Designing a nanobody against CutA

The target is the divalent-cation tolerance protein CutA from Actinomycetes.

Target sequence: MPGQRRAASTEPQYLQVQTTTDSRAEAMDLAHAAVAARLAACAQVAGPIASTYWWEDGIERAEEWLIMLKLPADRYNDLAEFLTERHSYDEPEIIATPIVAGAPSYLSWMEDETRPE

Starting nanobody, numbered sequentially along the chain: QVQLQESGGGLVQPGGSLTLSCAASGYVFNFKIMGWFRQAPGKENEGVAAIIRNGYRTTYADSVKGRFTISRDNAKDTVYLRMNSLKPEDTAIYYCASIRKRFSPSPAEIYWGQGTQVTVSS

The two are predicted to dock like this:
């Protein structure tokens, strides 16, 4: 009998998606809107953070707020489109990291809260 | 380049009302943020109101909340500022602006109109 577990997919089942904005009020509004639309089970706002980046031959710094959203992977495309439409940036940071483990009841709750209505 | 044309400024008595409009023309791929700024004599520019595409989010300076209303007609590429209960402190040149933030993070790029004078005086 093979000793390996059956892999379901190369894609993770659950994601933490993050995005950033330069306005705490915008971060709070995006977090609320995403949860209200059932596109994330929860959204956490942290900040301020210091963002350091290259721009026009120099290194710039900005103060931003980070939004962390938890969702099933199959909701990502809808969430990303939703955030892009509402975001003040043209091309916002919208990136996902896999949730490789979690309590079964927590992961089940994430699925339950992100069902389209 | 975005071209922004303000109109509707003028002289008004305290307590009066004005509506400013700003028509956007030329090419701009994305008018996500439109807004109004003002500059009173001897003061720095102050953001007055802003609206994001589709109107889902509006912001106001504390000094104008409840008196001013920003709105947008996307079919006409026009933004409006309805100003009620005007005070002498509202006297300023009002500038329409389009604000672009390309990437997260990036500096804001602001495209200005020519301005329209609002004078509140008895």
């Amino acid at each position: 009998m093979p000793g390996q577990r059956r892999a379901a997919s190369t894609e993770p089942q659950y994601l933490q998606v993050q995005t950033t904005t330069d306005s705490r009020a915008e971060a709070m509004d995006l977090a609320h809107a995403a949860v209200a639309a059932r596109l994330a089970a929860c959204a956490q706002v942290a900040g301020p953070i210091a963002s350091t980046y290259w721009w026009e031959d120099g290194i710039e710094r900005a103060e931003e707020w980070l939004i962390m959203l938890k969702l099933p992977a199959d909701r990502y495309n809808d969430l990303a489109e939703f955030l892009t439409e509402r975001h003040s940036y043209d091309e916002p940071e919208i990136i996902a990291t896999p949730i490789v483990a979690g309590a079964p009841s927590y992961l089940s709750w994430m699925e339950d809260e992100t069902r389209p209505e | 380049q975005v071209q922004l044309q303000e109109s509707g400024g003028g002289l008004v008595q305290p307590g009066g009302s004005l509506t400013l409009s700003c028509a956007a023309s030329g090419y701009v791929f994305n008018f996500k943020i439109m807004g109004w700024f003002r500059q009173a004599p001897g003061k720095e520019n102050e953001g007055v109101a802003a609206i994001i595409r589709n109107g889902y989010r509006t912001t106001y300076a504390d000094s104008v909340k409840g008196r001013f209303t920003i709105s947008r007609d996307n079919a006409k590429d026009t933004v409006y500022l309805r100003m009620n209960s005007l005070k002498p402190e509202d006297t300023a040149i009002y500038y329409c602006a389009s604000i672009r933030k390309r990437f997260s993070p990036s500096p804001a790029e602001i495209y200005w109109g020519q301005g329209t004078q609002v004078t509140v005086s008895s």

All structures and outcomes here are computed predictions, and none has been measured in a laboratory.

The first candidate combines the CDR3 swaps S106A and E109D, which appear neutral for predicted binding. Alanine rests against the target's W55 as serine did, while binder position 109 only grazes W55 before the swap and holds no lasting contact afterward. Little changes at either position, and the starting design remains the parent, the design on which further swaps are made.

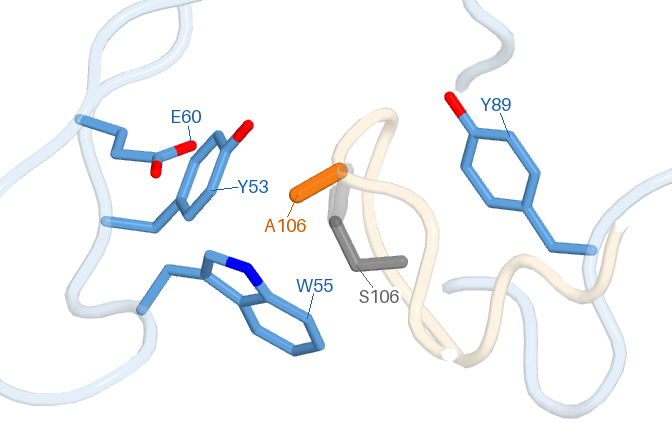
S106A beside target residues Y53, W55, E60 and Y89, with the old side chain gray, the new one orange and the target's residues blue. Only one of the repeated predictions is pictured each time, with dashes for its possible hydrogen bonds; a bond that most other predictions lack is treated as absent in the text.

In terms of predicted binding, K101Q with E109I, both in CDR3, is a large step backward from the parent. The binder's K101 forms a salt bridge with the target's D22, lies against S88 and Y89, and pairs its backbone with that of D90. Losing its charge is a plausible cause, but the swaps come together and the candidate cannot be reliably placed on the target. Both are dropped.

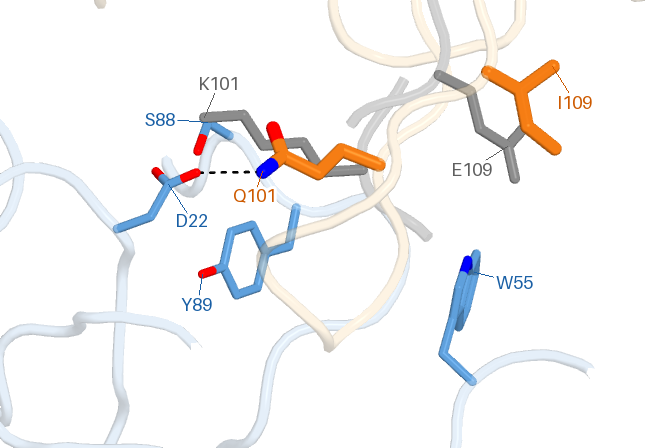
K101Q and E109I with target residues D22, W55, S88 and Y89.

Modelling suggests that F103Y, in CDR3, does not affect recognition of the target. Either ring lies against the target's W55 and E91, so the added hydroxyl seems tolerated without being useful. The parent stays.

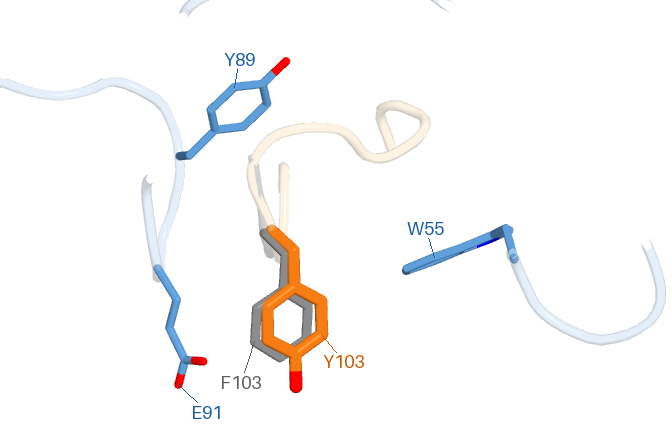
F103Y with target residues W55, Y89 and E91.

The next candidate pairs F31N in CDR1 with N54G in CDR2, and the computed verdict is stabilizing for binding. Neither position holds a lasting contact with the target, before or after. Farther away, the binder's S104 trades some of its hydrogen bonds for one to the target's E93 backbone, and its P105 meets the target's E64. These shifts do not clearly explain the gain, and neither swap can be credited alone. The candidate becomes the parent.

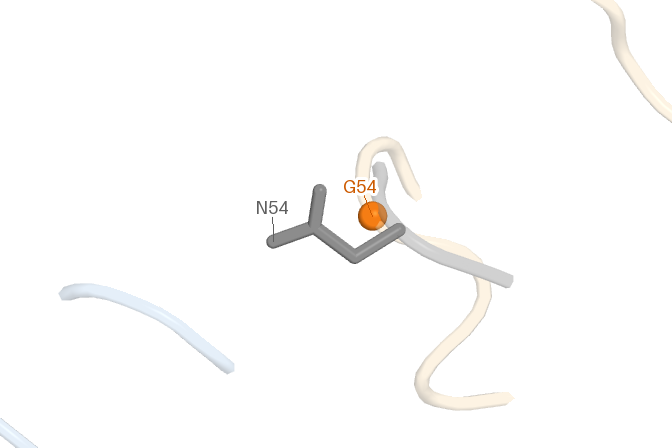
N54G, with no target residue close enough to be drawn.

As a result of K101M, much predicted affinity is lost. Methionine preserves the contacts with the target's S88 and Y89 and the backbone pairing with D90, but cannot form the salt bridge with D22. A long side chain is evidently not enough, which points to the positive charge as lysine's main contribution. Lysine stays.

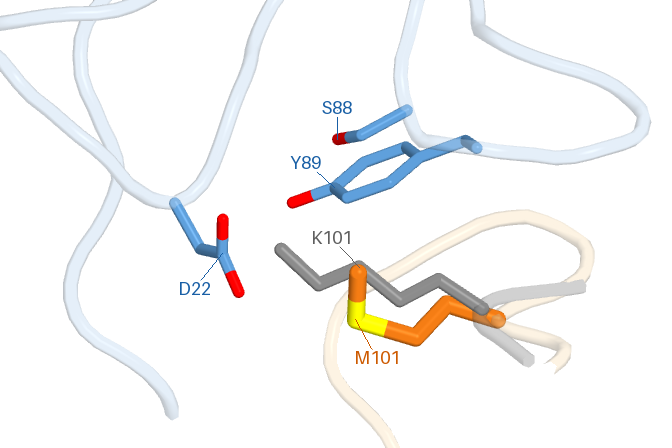
K101M with target residues D22, S88 and Y89.

S104H, in CDR3, appears to boost predicted binding. Serine hydrogen-bonds to the target's T20 and E93 backbone and touches Y89, whereas histidine lies against the target's Y53. The binder's R102 also gains a salt bridge with the target's E91, although it and F103 leave W55. Contact between rings and the new charge pair may outweigh what is given up. This candidate is the new parent.

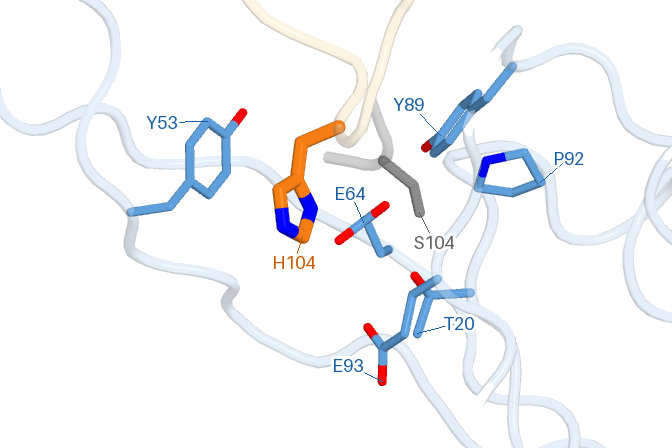
S104H with target residues T20, Y53, E64, Y89, P92 and E93.

For predicted binding, the CDR2 swap Y56H falls far behind the parent. Tyrosine rests on E85 and R86 in a target helix, while histidine keeps no stable contact. The smaller, more polar ring probably cannot cover this surface, and a new salt bridge from the binder's R57 to the target's E26 does not compensate. The swap is discarded.

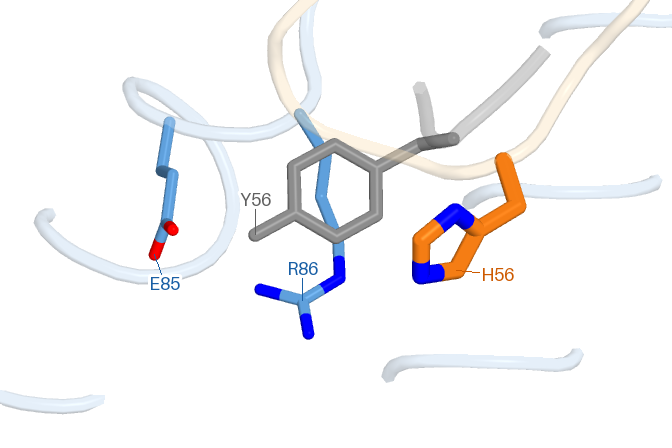
Y56H with target residues E85 and R86.

The model suggests that K101E severely hinders recognition of the target. Glutamate retains the contact with the target's Y89 and the backbone pairing with D90, but puts a negative charge beside D22, replacing attraction with likely repulsion. Both neutral and acidic replacements thus argue for a positive charge here, and the parent is unchanged.

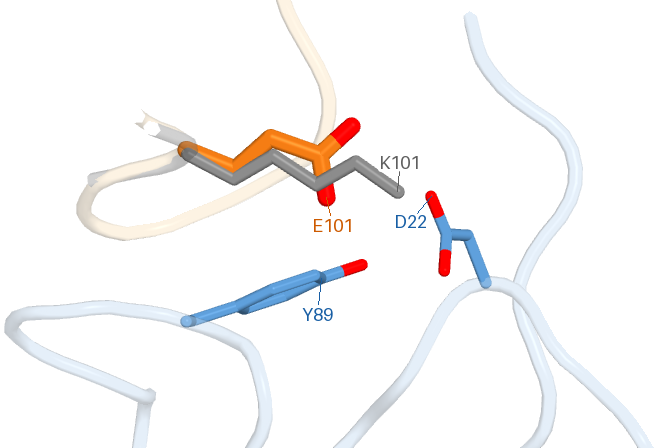
K101E with target residues D22 and Y89.

Y56E in CDR2 together with R102D in CDR3 is computed to be strongly destabilizing for binding. Glutamate loses tyrosine's contacts with the target's E85 and R86. Aspartate touches the target's W55 but gives up arginine's salt bridge and backbone pairing with E91. Both add negative charge toward an acidic surface, though their shares of the loss cannot be separated. Neither is kept.

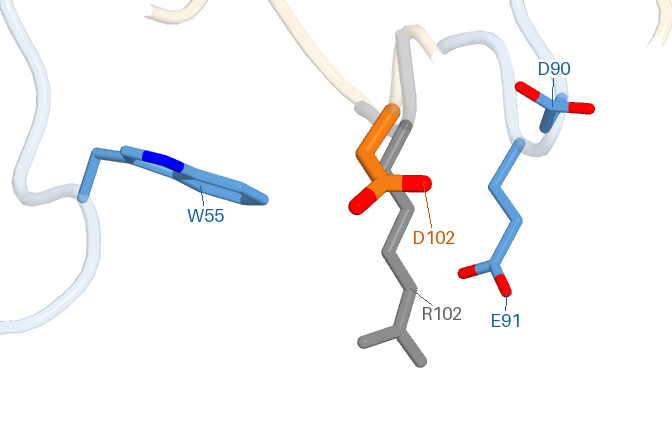
R102D with target residues W55, D90 and E91.

With the CDR3 swap P107Y, predicted affinity is gained. Proline touches the target's W55 and E60. Tyrosine lies against Y53 and W55 and hydrogen-bonds to the W54 backbone, so a ring bearing a polar tip seems well suited to this aromatic strand. The binder's backbone also rearranges its hydrogen bonds, with K32 and K101 gaining bonds to the target's D90, and K101 pairing with E91 as R102 lets go of that backbone. The candidate becomes the parent.

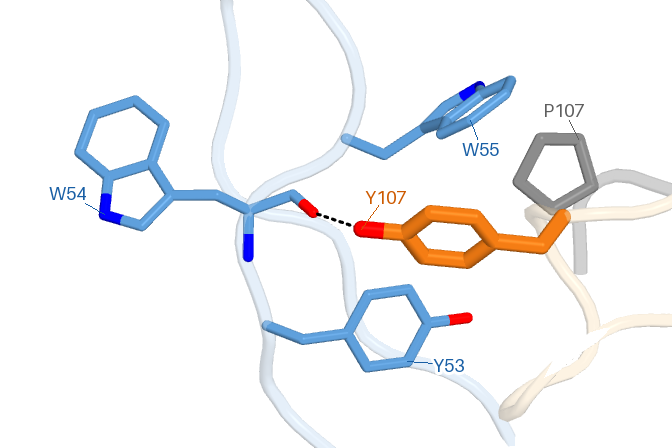
P107Y with target residues Y53, W54 and W55, the old binder laid onto the new pose.

F103L appears to compromise predicted binding badly. In this parent, phenylalanine both rests on the target's E91 and pairs with its backbone, but leucine keeps only the surface contact. The backbone bonds that arrived with P107Y also disappear, and the binder's R102 pairs with the target's D90 and E91 instead. The ring may help hold CDR3 in alignment with this target loop, and it is retained.

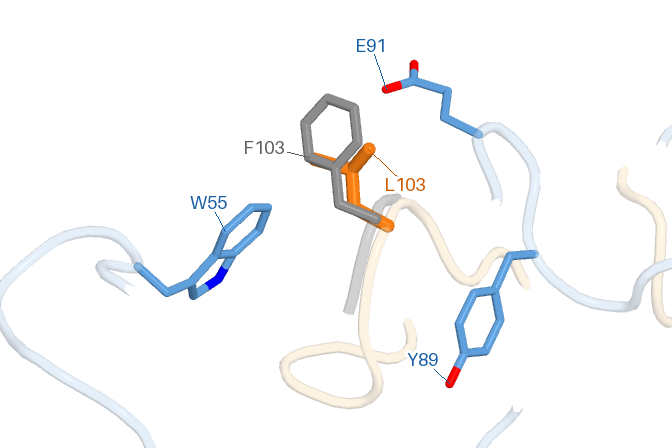
F103L with target residues W55, Y89 and E91.

In terms of modelled binding, P105D in CDR3 is a step backward. Proline sits against the target's A62 and E64. Aspartate keeps the A62 contact and adds backbone hydrogen bonds involving the target's Y53 and Y89, but brings its charge close to D22. Repulsion and the loss of proline's rigidity could both contribute, and the swap is set aside.

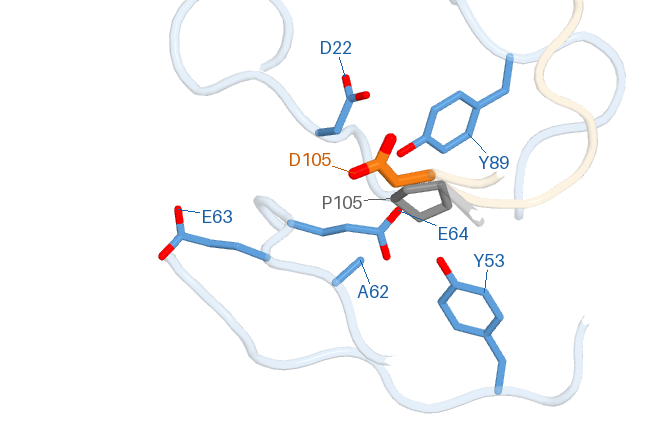
P105D with target residues D22, Y53, A62, E63, E64 and Y89.

The prediction for F103G is that it hinders recognition of the target. Glycine only brushes the target's Y89, E91 and P92, and the backbone pairing shifts to the binder's R102, as with leucine. This again suggests a role for the ring, although the contacts do not explain why glycine costs less than leucine. The parent stands.

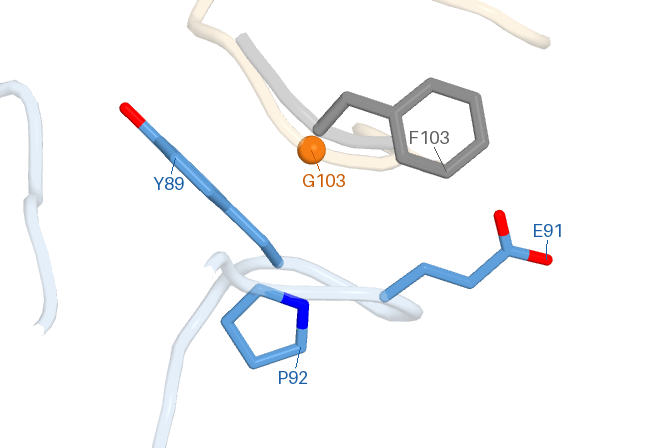
F103G with target residues Y89, E91 and P92.

For I52L in CDR2 combined with F103L, the computed verdict is strongly destabilizing for binding. Binder position 52 keeps its contact with the target's S88 and adds R86, while position 103 again loses its backbone pairing with E91. F103L alone already causes a large loss, so the result says little about I52L except that it offers no rescue. Both are dropped.

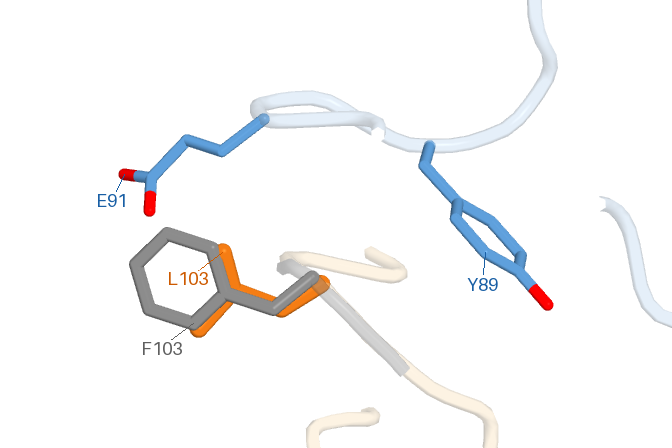
F103L, in the candidate that also carries I52L, with target residues Y89 and E91.

As a result of R102G, predicted affinity falls. Arginine lies along the target's E91 and forms a salt bridge with it, whereas glycine merely skims that loop. The binder's K101 and F103 lose their backbone pairing with E91 as well, so arginine may both supply charge and steady its neighbors. It stays.

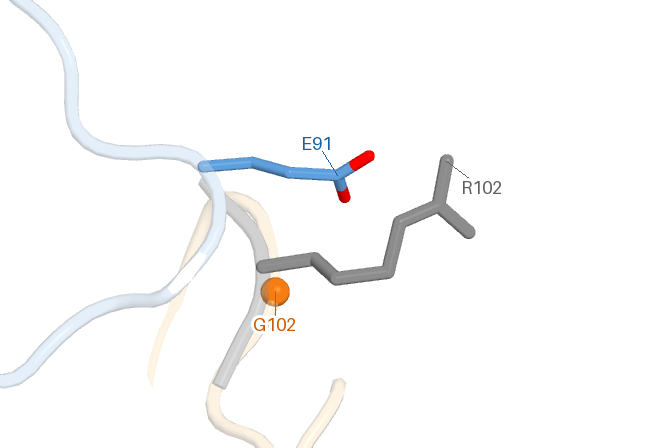
R102G with target residue E91.

R100L, in CDR3, appears to weaken predicted binding. Leucine touches the target's D90 as arginine does, but the salt bridge with E91 is gone. This acidic loop seems to reward charge beyond simple contact, and the swap is not carried forward.

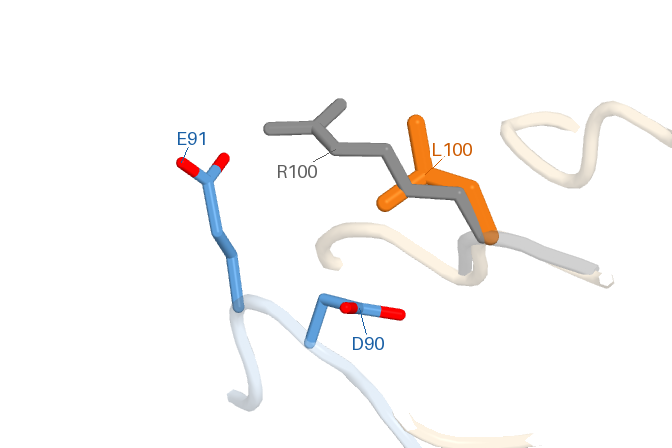
R100L with target residues D90 and E91.

In predicted binding, F103V is a step down from the parent. Valine still touches the target's E91, but the backbone pairing with it passes to the binder's R102. A hydrophobic side chain without a ring again seems insufficient, and phenylalanine is kept.

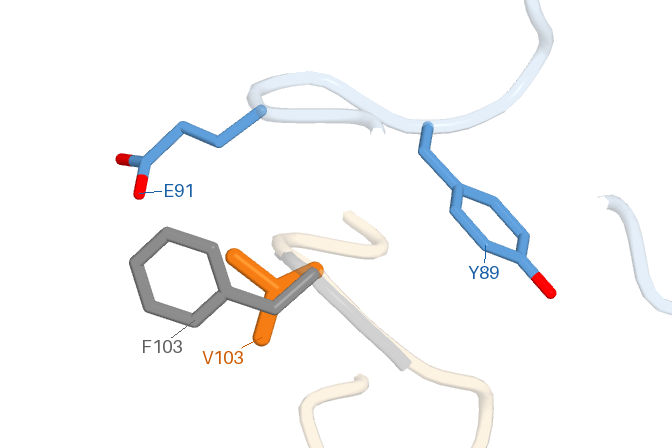
F103V with target residues Y89 and E91.

Modelling suggests that I52N with F103Y greatly hinders recognition of the target. Asparagine loses isoleucine's contact with the target's S88, and the binder's nearby Y56 lets go of the target's E85. Tyrosine at 103 preserves the backbone pairing with E91 and adds a hydrogen bond to it. Since F103Y was neutral earlier, I52N is the likelier cause, but that comparison involved a different parent. Neither swap is kept.

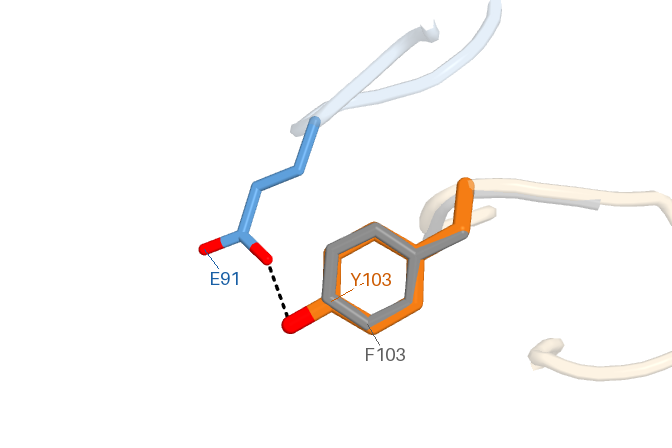
F103Y, in the candidate that also carries I52N, with target residue E91.

The best design overall carries F31N, N54G, S104H and P107Y. It is predicted to bind far better than the starting design, and its interface is modelled with confidence.

Final sequence: QVQLQESGGGLVQPGGSLTLSCAASGYVFNNKIMGWFRQAPGKENEGVAAIIRGGYRTTYADSVKGRFTISRDNAKDTVYLRMNSLKPEDTAIYYCASIRKRFHPSYAEIYWGQGTQVTVSS

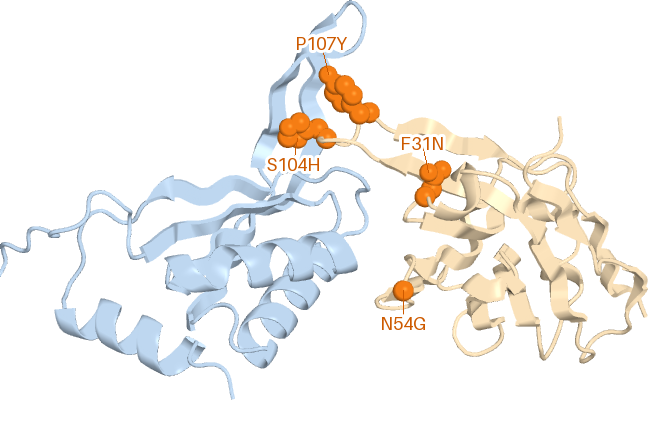
The final complex, with the target pale blue, the binder pale orange and the side chains that differ from the start as orange spheres.

Against this target, the predictions favor a positively charged CDR3 facing the acidic residues. The binder's K101 meets the target's D22, while R100 and R102 meet E91, and backbone hydrogen bonds align the loop with D90 and E91. Binder position 103 prefers an aromatic ring, and position 105 does better with proline than with aspartate. Histidine at 104 and tyrosine at 107 suit the target strand bearing Y53 and W55.

Outside CDR3, the predictions favor tyrosine at binder position 56 against the target's E85 and R86 and, less certainly, a hydrophobic residue at 52 against S88. The binder's K32 and R57 also make hydrogen bonds and a salt bridge, respectively, though neither was varied. The changes to avoid are removing CDR3's positive charges, placing acidic side chains near the target's D22, and replacing the binder's rings at 56 and 103 with smaller side chains.